# Reading an antibody interface with a HypC-family chaperone

The target is a hydrogenase formation chaperone of the HypC/HybG/HupF family, from Bacillota. Its sequence, which may be one domain of the protein, is: MCLGVPGKILQIMEHGVARVDVDGNQTDISIKLTPEVELGQFVLIHAGFAMEIIDQEVAEETMYLLKELLQYEE

The binder is an antibody Fv, and its starting sequences are: VH: EVTLKESGPALVKPTQTLTLTCTFSGFSLSTSIYKFGWIRQPPGKALEWLANIYFVDVKIYNPSLKNRLTISKDTSKNQVVLTMTNMDPVDTATYYCARSTRKGINVWGQGTMVTVSS VL: DIQMTQSPSSLSASVGDRVTITCLASEDIDNYLAWYQQKPGKAPKLLIYAADRLQSGVPSRFSGSGSGTDYTLTISSLQPEDFATYYCQQYYNLPWTFGGGTKVEIK

Structure prediction before any mutation:
Amino acid sequence: MCLGVPGKILQIMEHGVARVDVDGNQTDISIKLTPEVELGQFVLIHAGFAMEIIDQEVAEETMYLLKELLQYEE
Amino acid sequence: EVTLKESGPALVKPTQTLTLTCTFSGFSLSTSIYKFGWIRQPPGKALEWLANIYFVDVKIYNPSLKNRLTISKDTSKNQVVLTMTNMDPVDTATYYCARSTRKGINVWGQGTMVTVSS
Amino acid sequence: DIQMTQSPSSLSASVGDRVTITCLASEDIDNYLAWYQQKPGKAPKLLIYAADRLQSGVPSRFSGSGSGTDYTLTISSLQPEDFATYYCQQYYNLPWTFGGGTKVEIK
């Protein structure tokens, strides 16, 4: 089971879509599972969906952990 | 307040297996996204990182000791356990458990001194 | 593995002195550098992380600087409670590695 990927909401778009920043890269995801999310908030992303709204501290820590694990994945 | 406390034997004979337990208080291991691990310090020498365990049960070991180390966690007891096989007098050190984040190793246990001798 | 070379290994100083300790990494560690203070019989205490960020509760007389491979811990005005051993640590790559330590002693 993969960790969720943290992202920052950059833009709320039509049809339950948001543009997010993931470690400096932009991508579009569904926010249909977290429709209350607001611009500038952080989410955990899995399978193209925002699954949970998280605070910035959790997002930054999760990104750090993901980068570390990718270096040493076996 | 978050605290960590090491427990285990103070004296171990050469070739024996060392088992150290770290008990956490002030937070739940089952809901933590931080990494936990072990660091040792031989008397008068530098600190040496041993192992980390992640909340997703990924385990990473110092390559120089990989064949001798096992790290595990018991979330129901709020504990992390280190096992080190084939102990030798050179392994005499204070052993610390630790919690780390992207901001470094920010919580240390008090340490437990382990002496390996006949 | 990234080697951390810390200097000096010891120094003597008086209360009020400015103290500077250096740490050299064998390769660029991109500011993933921490400084720890350790008193005899006690666990290390985090002082500085990310090369120049002060840990909460640490007095402002402690500061960190540097980039790339060269890093410095500075104590602007040494106090009696600052006599201890100081360690740098890189956390850029595993295995994490520490400097050999700098013992700061009363003159």
């Amino acid at each position: 089971m993969c960790l969720g990927v943290p992202g920052k909401i950059l833009q709320i778009m039509e049809h339950g879509v948001a543009r997010v920043d993931v470690d400096g890269n932009q991508t579009d995801i569904s926010i249909k599972l977290t429709p209350e999310v607001e611009l500038g908030q952080f989410v955990l992303i899995h399978a193209g969906f925002a699954m949970e709204i998280i605070d910035q501290e959790v997002a930054e820590e999760t990104m750090y952990l993901l980068k570390e694990l990718l270096q040493y994945e076996e | 307040e978050v605290t960590l406390k090491e427990s285990g034997p103070a004296l171990v004979k050469p070739t024996q297996t060392l088992t150290l337990t770290c008990t956490f208080s002030g937070f739940s291991l089952s809901t933590s996204i931080y990494k936990f691990g072990w660091i040792r310090q031989p008397p008068g020498k530098a600190l040496e990182w041993l192992a980390n365990i992640y909340f997703v049960d990924v385990k990473i070991y110092n390559p120089s000791l990989k064949n001798r180390l096992t790290i595990s966690k018991d979330t129901s007891k709020n504990q992390v356990v280190l096992t080190m096989t084939n102990m030798d007098p050179v392994d005499t050190a204070t052993y610390y458990c630790a919690r780390s984040t992207r901001k470094g190793i920010n919580v240390w246990g008090q340490g437990t001194m382990v002496t390996v001798s006949s | 593995d990234i080697q951390m070379t810390q200097s000096p290994s010891s120094l003597s100083a008086s209360v009020g002195d400015r103290v500077t300790i250096t740490c050299l990494a064998s390769e660029d560690i991109d500011n993933y550098l921490a400084w720890y203070q350790q008193k005899p019989g006690k666990a290390p205490k985090l002082l500085i992380y990310a090369a120049d960020r002060l840990q909460s509760g640490v007095p402002s007389r402690f500061s960190g600087s540097g980039s790339g491979t060269d890093y410095t811990l500075t104590i602007s005005s040494l106090q009696p409670e600052d006599f201890a051993t100081y360690y740098c640590q890189q956390y850029y790559n595993l295995p994490w590695t520490f400097g050999g330590g700098t013992k700061v002693e009363i003159k």

Numbering runs sequentially along each chain and follows no antibody scheme. The site is mostly helical, stretching from target Glu57 to Tyr72, with Met1 and Leu3 joining from a loop. It offers an acidic cluster (Glu57, Glu60, Glu61) and a hydrophobic surface (Val58, Tyr64, Leu65, Leu69, Tyr72) interrupted by Glu68.

At the start, heavy-chain Arg102 and Lys103 meet the acidic cluster, CDR-H2 covers the leucines, and heavy-chain Lys35 pairs with target Glu68. The light chain reaches target Tyr64 and Glu68. Each mutant is built on the best design so far, the incumbent, and compared with it. Every structure and binding outcome here is a computational prediction, not a measurement.

## 1. Heavy-chain isoleucine 60 to valine

Predicted affinity for the isoleucine 60 to valine mutant stays about the same. This CDR-H2 residue rests against target Tyr72, and valine, one carbon smaller, still reaches the ring. Hydrogen bonds appear from the heavy-chain Tyr61 backbone to target Tyr72 and from light-chain Trp96 to target Glu68, without net benefit. Isoleucine stays.

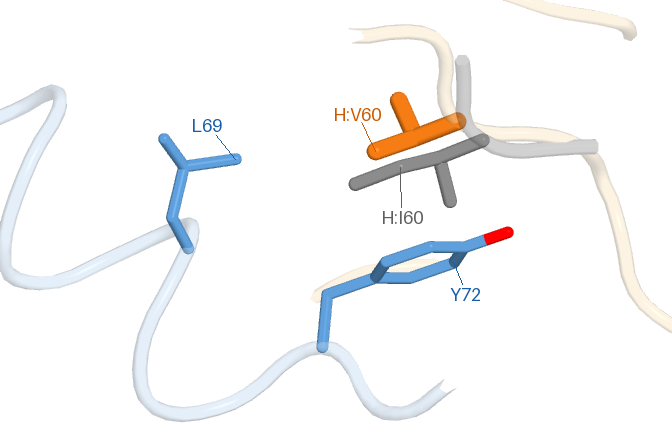
Heavy-chain isoleucine 60 (old side chain, gray) to valine (new, orange), with target Leu69 and Tyr72 in blue. Here and below, any dashes link polar atoms that lie close in one sampled model; the text goes by what most predictions agree on, which may be fewer bonds.

## 2. Heavy-chain serine 100 to isoleucine

Serine 100 to isoleucine is expected to weaken binding. The serine, in CDR-H3, only grazes target Glu61. The mutant cannot be placed reliably on the target, so its contacts are unknown. A bulky, branched side chain may disturb the loop that presents heavy-chain Arg102. Serine is retained.

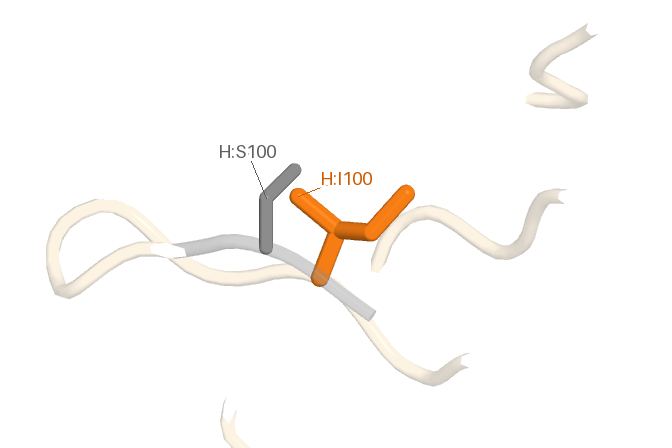
Heavy-chain serine 100 to isoleucine, with no target residue near enough to draw.

## 3. Light-chain tryptophan 96 to proline

Relative to the incumbent, the tryptophan 96 to proline mutant is predicted to bind about the same. This CDR-L3 tryptophan brushes target Tyr64 and Glu68, whereas proline makes no lasting contact. Heavy-chain Tyr54 loses its packing against target Glu68, and light-chain Tyr91 its backbone hydrogen bond to target Tyr64, suggesting that these interactions are dispensable. The replacement is not kept.

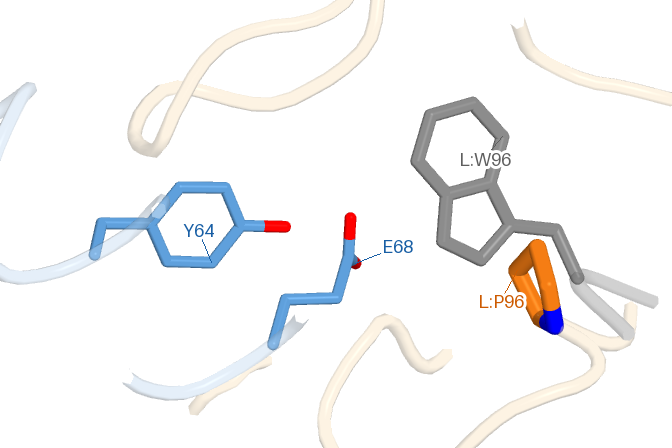
Light-chain tryptophan 96 to proline, beside target Tyr64 and Glu68.

## 4. Heavy-chain tyrosine 54 to methionine

In this binder, tyrosine 54 to methionine is predicted to be detrimental to binding. The CDR-H2 tyrosine lies against target Leu65, Glu68 and Leu69 and hydrogen-bonds to Glu68. The mutant yields no trustworthy bound structure. Plausibly, this mixed surface suits a flat ring tipped with a hydroxyl, and flexible methionine supplies neither feature. Tyrosine stays.

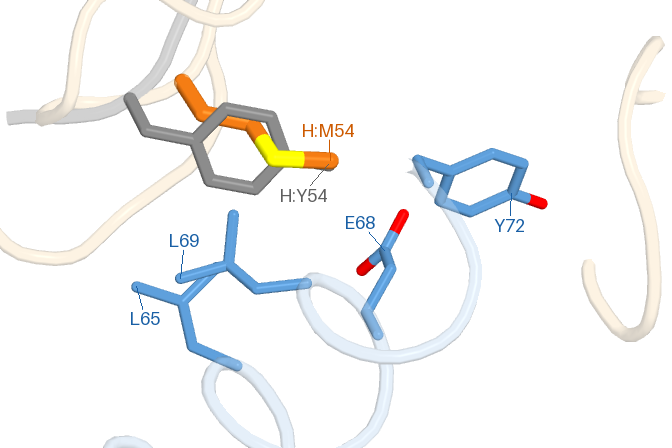
Heavy-chain tyrosine 54 to methionine, with target Leu65, Glu68, Leu69 and Tyr72.

## 5. Heavy-chain valine 56 to phenylalanine

Against the incumbent, valine 56 to phenylalanine is predicted to leave the antibody an equivalent binder. This CDR-H2 valine contacts target Leu3, and the larger ring also reaches Leu69. Light-chain Trp96 gains a hydrogen bond to target Glu68, while heavy-chain Tyr54 stops packing against that glutamate. Gains and losses may cancel, and the incumbent stands.

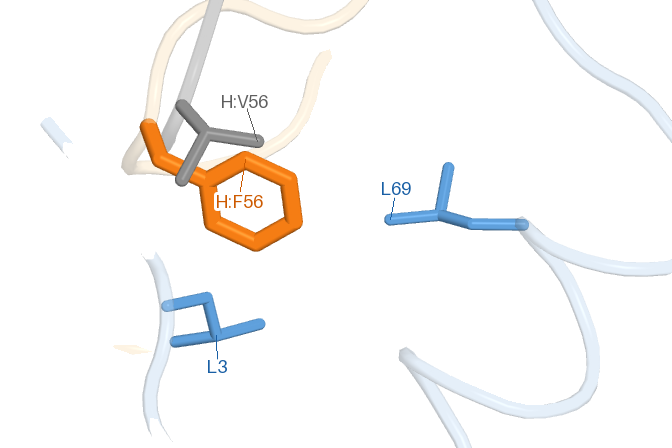
Heavy-chain valine 56 to phenylalanine, near target Leu3 and Leu69.

## 6. Heavy-chain tyrosine 34 to phenylalanine

Predicted affinity for the tyrosine 34 to phenylalanine mutant goes up. Neither residue holds a steady contact with the target, so contacts do not explain the gain. Removing the hydroxyl may help CDR-H1 settle, positioning the neighbouring heavy-chain Ile33 and Lys35, which do meet the target. This mutant becomes the incumbent.

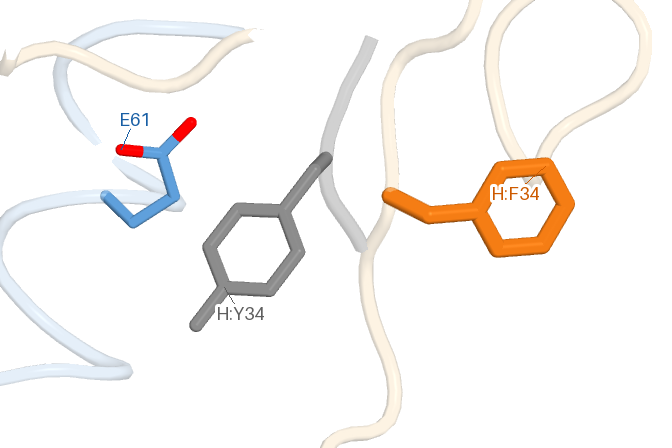
Heavy-chain tyrosine 34 to phenylalanine, with target Glu61.

## 7. Heavy-chain valine 56 to isoleucine

Valine 56 to isoleucine is expected to leave binding much as it is. Valine's packing against target Leu3 gives way to glancing contacts with Met1, Leu3 and Leu69. Together with the phenylalanine mutant, this suggests a position that accepts several hydrophobic shapes without rewarding size. Valine remains.

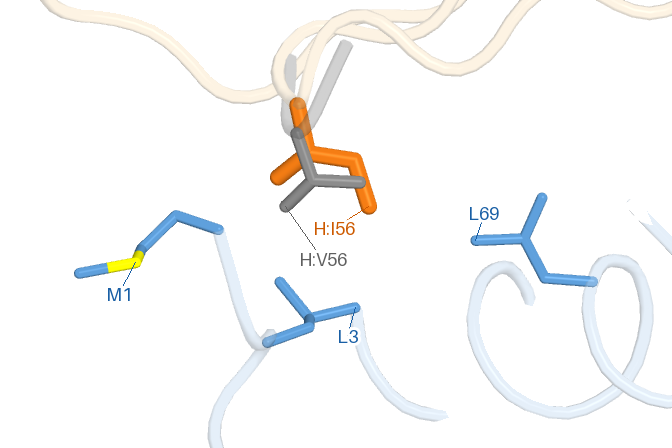
Heavy-chain valine 56 to isoleucine, among target Met1, Leu3 and Leu69.

## 8. Light-chain tyrosine 92 to alanine

Relative to the incumbent, the modelled tyrosine 92 to alanine mutant probably binds the same. The CDR-L3 tyrosine only skims target Gln71, while alanine forms a backbone hydrogen bond to it. Such a bond needs no large side chain, and the ring seems to contribute little. The incumbent is unchanged.

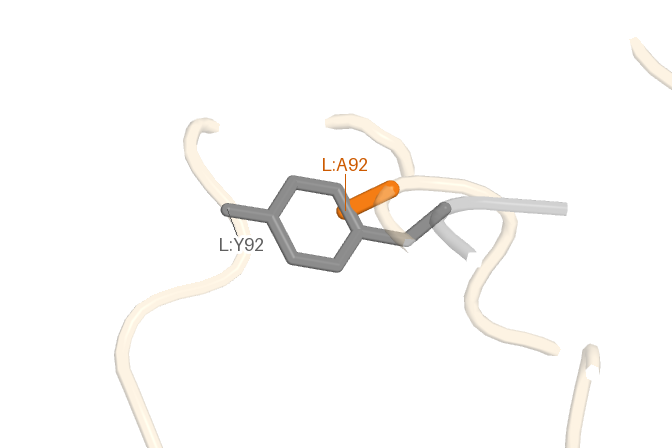
Light-chain tyrosine 92 to alanine, with no target residue within drawing range.

## 9. Heavy-chain phenylalanine 55 to tyrosine

Applied to this binder, phenylalanine 55 to tyrosine is predicted to benefit binding. Either ring at this CDR-H2 position sits against target Leu65, and no new hydrogen bond to the target explains the gain. The hydroxyl may suit a partly exposed location while the ring preserves the packing. Tyr55 joins Phe34 in the incumbent's heavy chain.

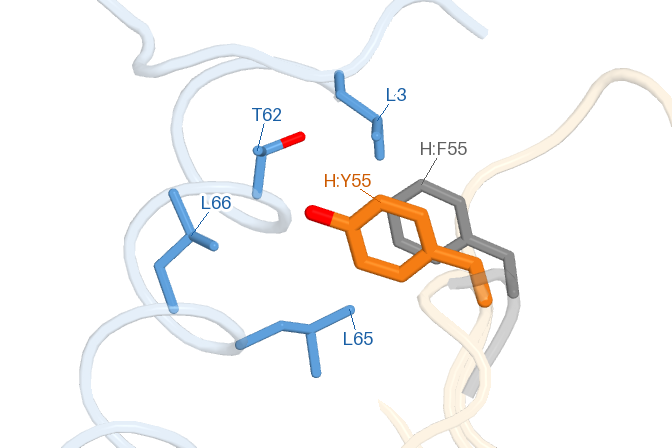
Heavy-chain phenylalanine 55 to tyrosine, with target Leu3, Thr62, Leu65 and Leu66.

## 10. Heavy-chain threonine 101 to valine

Against the incumbent, threonine 101 to valine is predicted to make a far poorer binder. Both residues press against target Glu61 from CDR-H3, but valine has a methyl in place of the hydroxyl. Next door, heavy-chain Arg102 trades its salt bridge with Glu61 for simple packing. A new contact between light-chain Leu94 and target Glu68 does not compensate. Threonine's small polar side chain may help arrange the loop against the acidic cluster, and it stays.

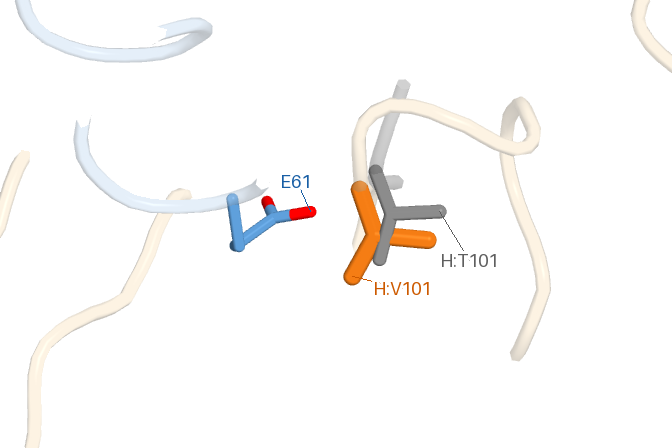
Heavy-chain threonine 101 to valine, beside target Glu61.

## 11. Heavy-chain lysine 35 to valine

Predicted affinity for the lysine 35 to valine mutant goes down. In the incumbent, this CDR-H1 lysine leans on target Leu65 and forms a salt bridge with Glu68. Valine keeps only the leucine contact, and heavy-chain Ile33 loses its packing with target Thr62. The missing charge pair is the likeliest cause. Lysine is retained.

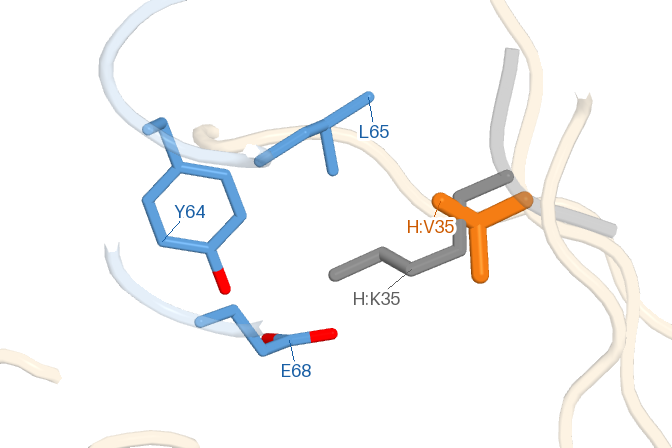
Heavy-chain lysine 35 to valine, with target Tyr64, Leu65 and Glu68.

## 12. Heavy-chain threonine 101 to histidine

Threonine 101 to histidine is expected to weaken binding. Histidine preserves the packing against target Glu61 and adds hydrogen bonds to Glu57 and Glu61, so the contacts do not account for the loss. Valine offers threonine's size without its polarity, and histidine offers polarity with more bulk. The position may need both smallness and polarity. Threonine stays.

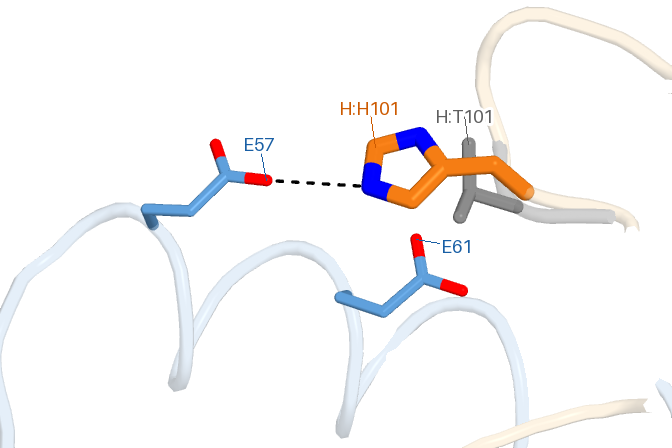
Heavy-chain threonine 101 to histidine, near target Glu57 and Glu61.

## 13. Light-chain asparagine 93 to tyrosine

Relative to the incumbent, the asparagine 93 to tyrosine mutant is computed to bind about equally well. The CDR-L3 asparagine lightly touches target Gln71 and Tyr72, whereas tyrosine settles against Gln71. Laying a ring on a polar residue at the edge of the site may be worth little. The replacement is not carried forward.

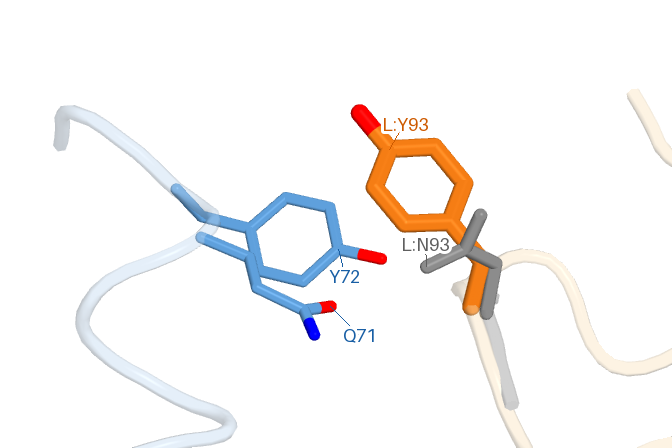
Light-chain asparagine 93 to tyrosine, with target Gln71 and Tyr72.

## 14. Heavy-chain valine 58 to alanine

In this binder, valine 58 to alanine is predicted to be beneficial for binding. The smaller CDR-H2 side chain still contacts target Leu69, and light-chain Leu94 gains packing against target Glu68. Trimming the branches may let the helix seat more comfortably across both chains. This mutant becomes the incumbent.

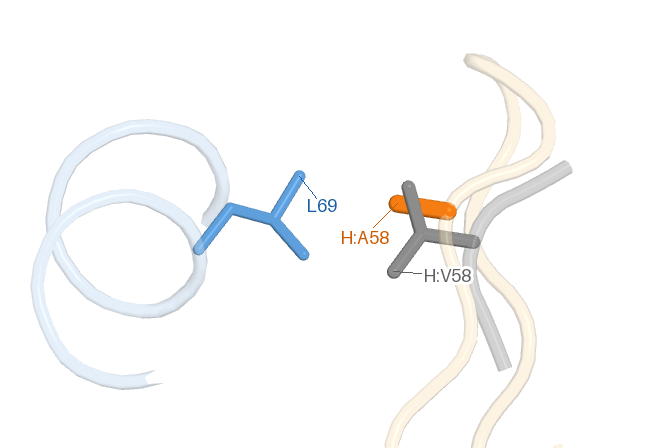
Heavy-chain valine 58 to alanine, beside target Leu69.

## 15. Heavy-chain tyrosine 55 to phenylalanine

Against the incumbent, tyrosine 55 to phenylalanine is predicted to give a poorer binder. This reversion keeps the contact with target Leu65 and even adds Leu3, so packing does not explain the result. The preference for the hydroxyl holds with heavy-chain Ala58 present, and tyrosine stays.

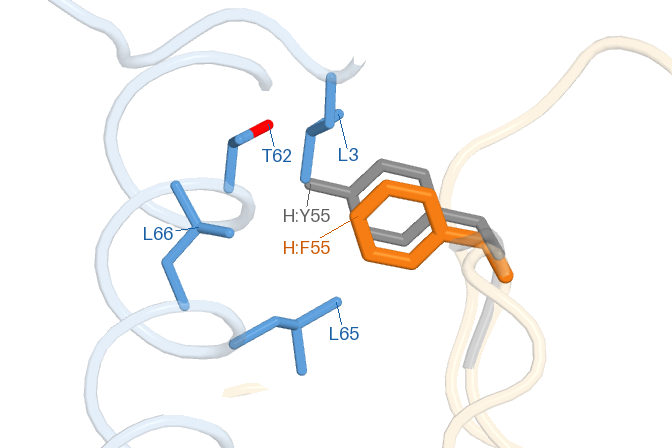
Heavy-chain tyrosine 55 to phenylalanine, with target Leu3, Thr62, Leu65 and Leu66.

## 16. Heavy-chain phenylalanine 34 to tyrosine

Predicted affinity for the phenylalanine 34 to tyrosine mutant falls sharply. Both rings merely brush target Leu65, and light-chain Tyr32 gains packing with target Tyr64, none of which explains the drop. As before, the hydroxyl may be poorly accommodated within the antibody itself. Phenylalanine is retained.

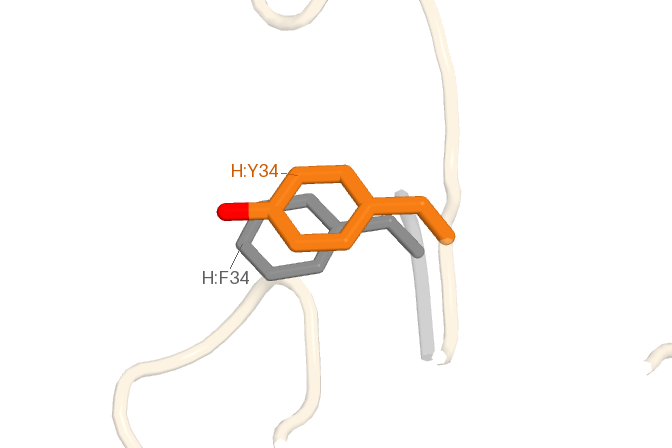
Heavy-chain phenylalanine 34 to tyrosine, with no target residue close enough to show.

## 17. Light-chain tyrosine 92 to glycine

Tyrosine 92 to glycine is expected to leave binding essentially as is. Neither residue makes a persistent target contact here. As with alanine, losing the ring has no evident cost, which suggests that this side chain lies outside the working interface. The incumbent stands.

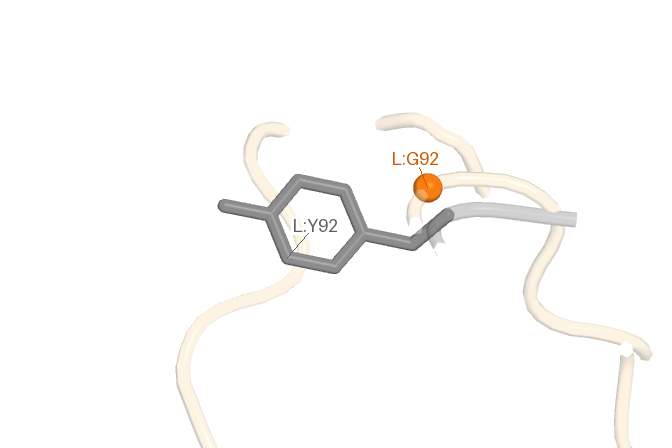
Light-chain tyrosine 92 to glycine, with no target residue near enough to appear.

## The final design and what the target wants

The best design overall is the incumbent established by mutant 14: VH: EVTLKESGPALVKPTQTLTLTCTFSGFSLSTSIFKFGWIRQPPGKALEWLANIYYVDAKIYNPSLKNRLTISKDTSKNQVVLTMTNMDPVDTATYYCARSTRKGINVWGQGTMVTVSS VL: DIQMTQSPSSLSASVGDRVTITCLASEDIDNYLAWYQQKPGKAPKLLIYAADRLQSGVPSRFSGSGSGTDYTLTISSLQPEDFATYYCQQYYNLPWTFGGGTKVEIK

It carries three heavy-chain replacements: tyrosine 34 to phenylalanine, phenylalanine 55 to tyrosine, and valine 58 to alanine. It is predicted to bind far better than the starting design, although confidence in its modelled interface is moderate.

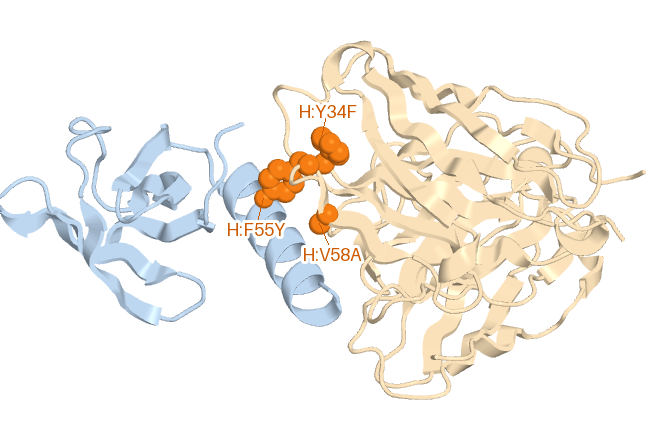
The final complex, with the target pale blue, the binder pale orange and side chains that differ from the start as orange spheres.

The predictions favor positive charge opposite the target's glutamates. Heavy-chain Lys35 pairs with Glu68, Arg102 with Glu57, Glu60 and Glu61, and Lys103 with Glu57, though only Lys35 is tested by replacement. Beside the acidic cluster, they favor small polar residues, serine and threonine, at heavy-chain positions 100 and 101.

Over target Leu65 and Leu69, they favor tyrosines at heavy-chain positions 54 and 55, the first also hydrogen-bonding to target Glu68, and a compact alanine at 58. Heavy-chain Ile33, Val56 and Ile60 extend the hydrophobic cover, and position 34 prefers phenylalanine to tyrosine despite scarcely meeting the target. Light-chain Asn93 and Leu94 hydrogen-bond to the end of the site, around target Gln71 and Tyr72. The replacements tried at heavy-chain 56 and 60 and light-chain 92, 93 and 96 make little predicted difference.

In the heavy chain, the predictions argue against removing the charge at 35, giving up the tyrosine at 54 or 55, restoring the hydroxyl at 34, or placing nonpolar or bulky side chains at 100 and 101. They do not reliably reward extra contacts. They favor keeping the salt bridges and aromatic packing while making small adjustments around them.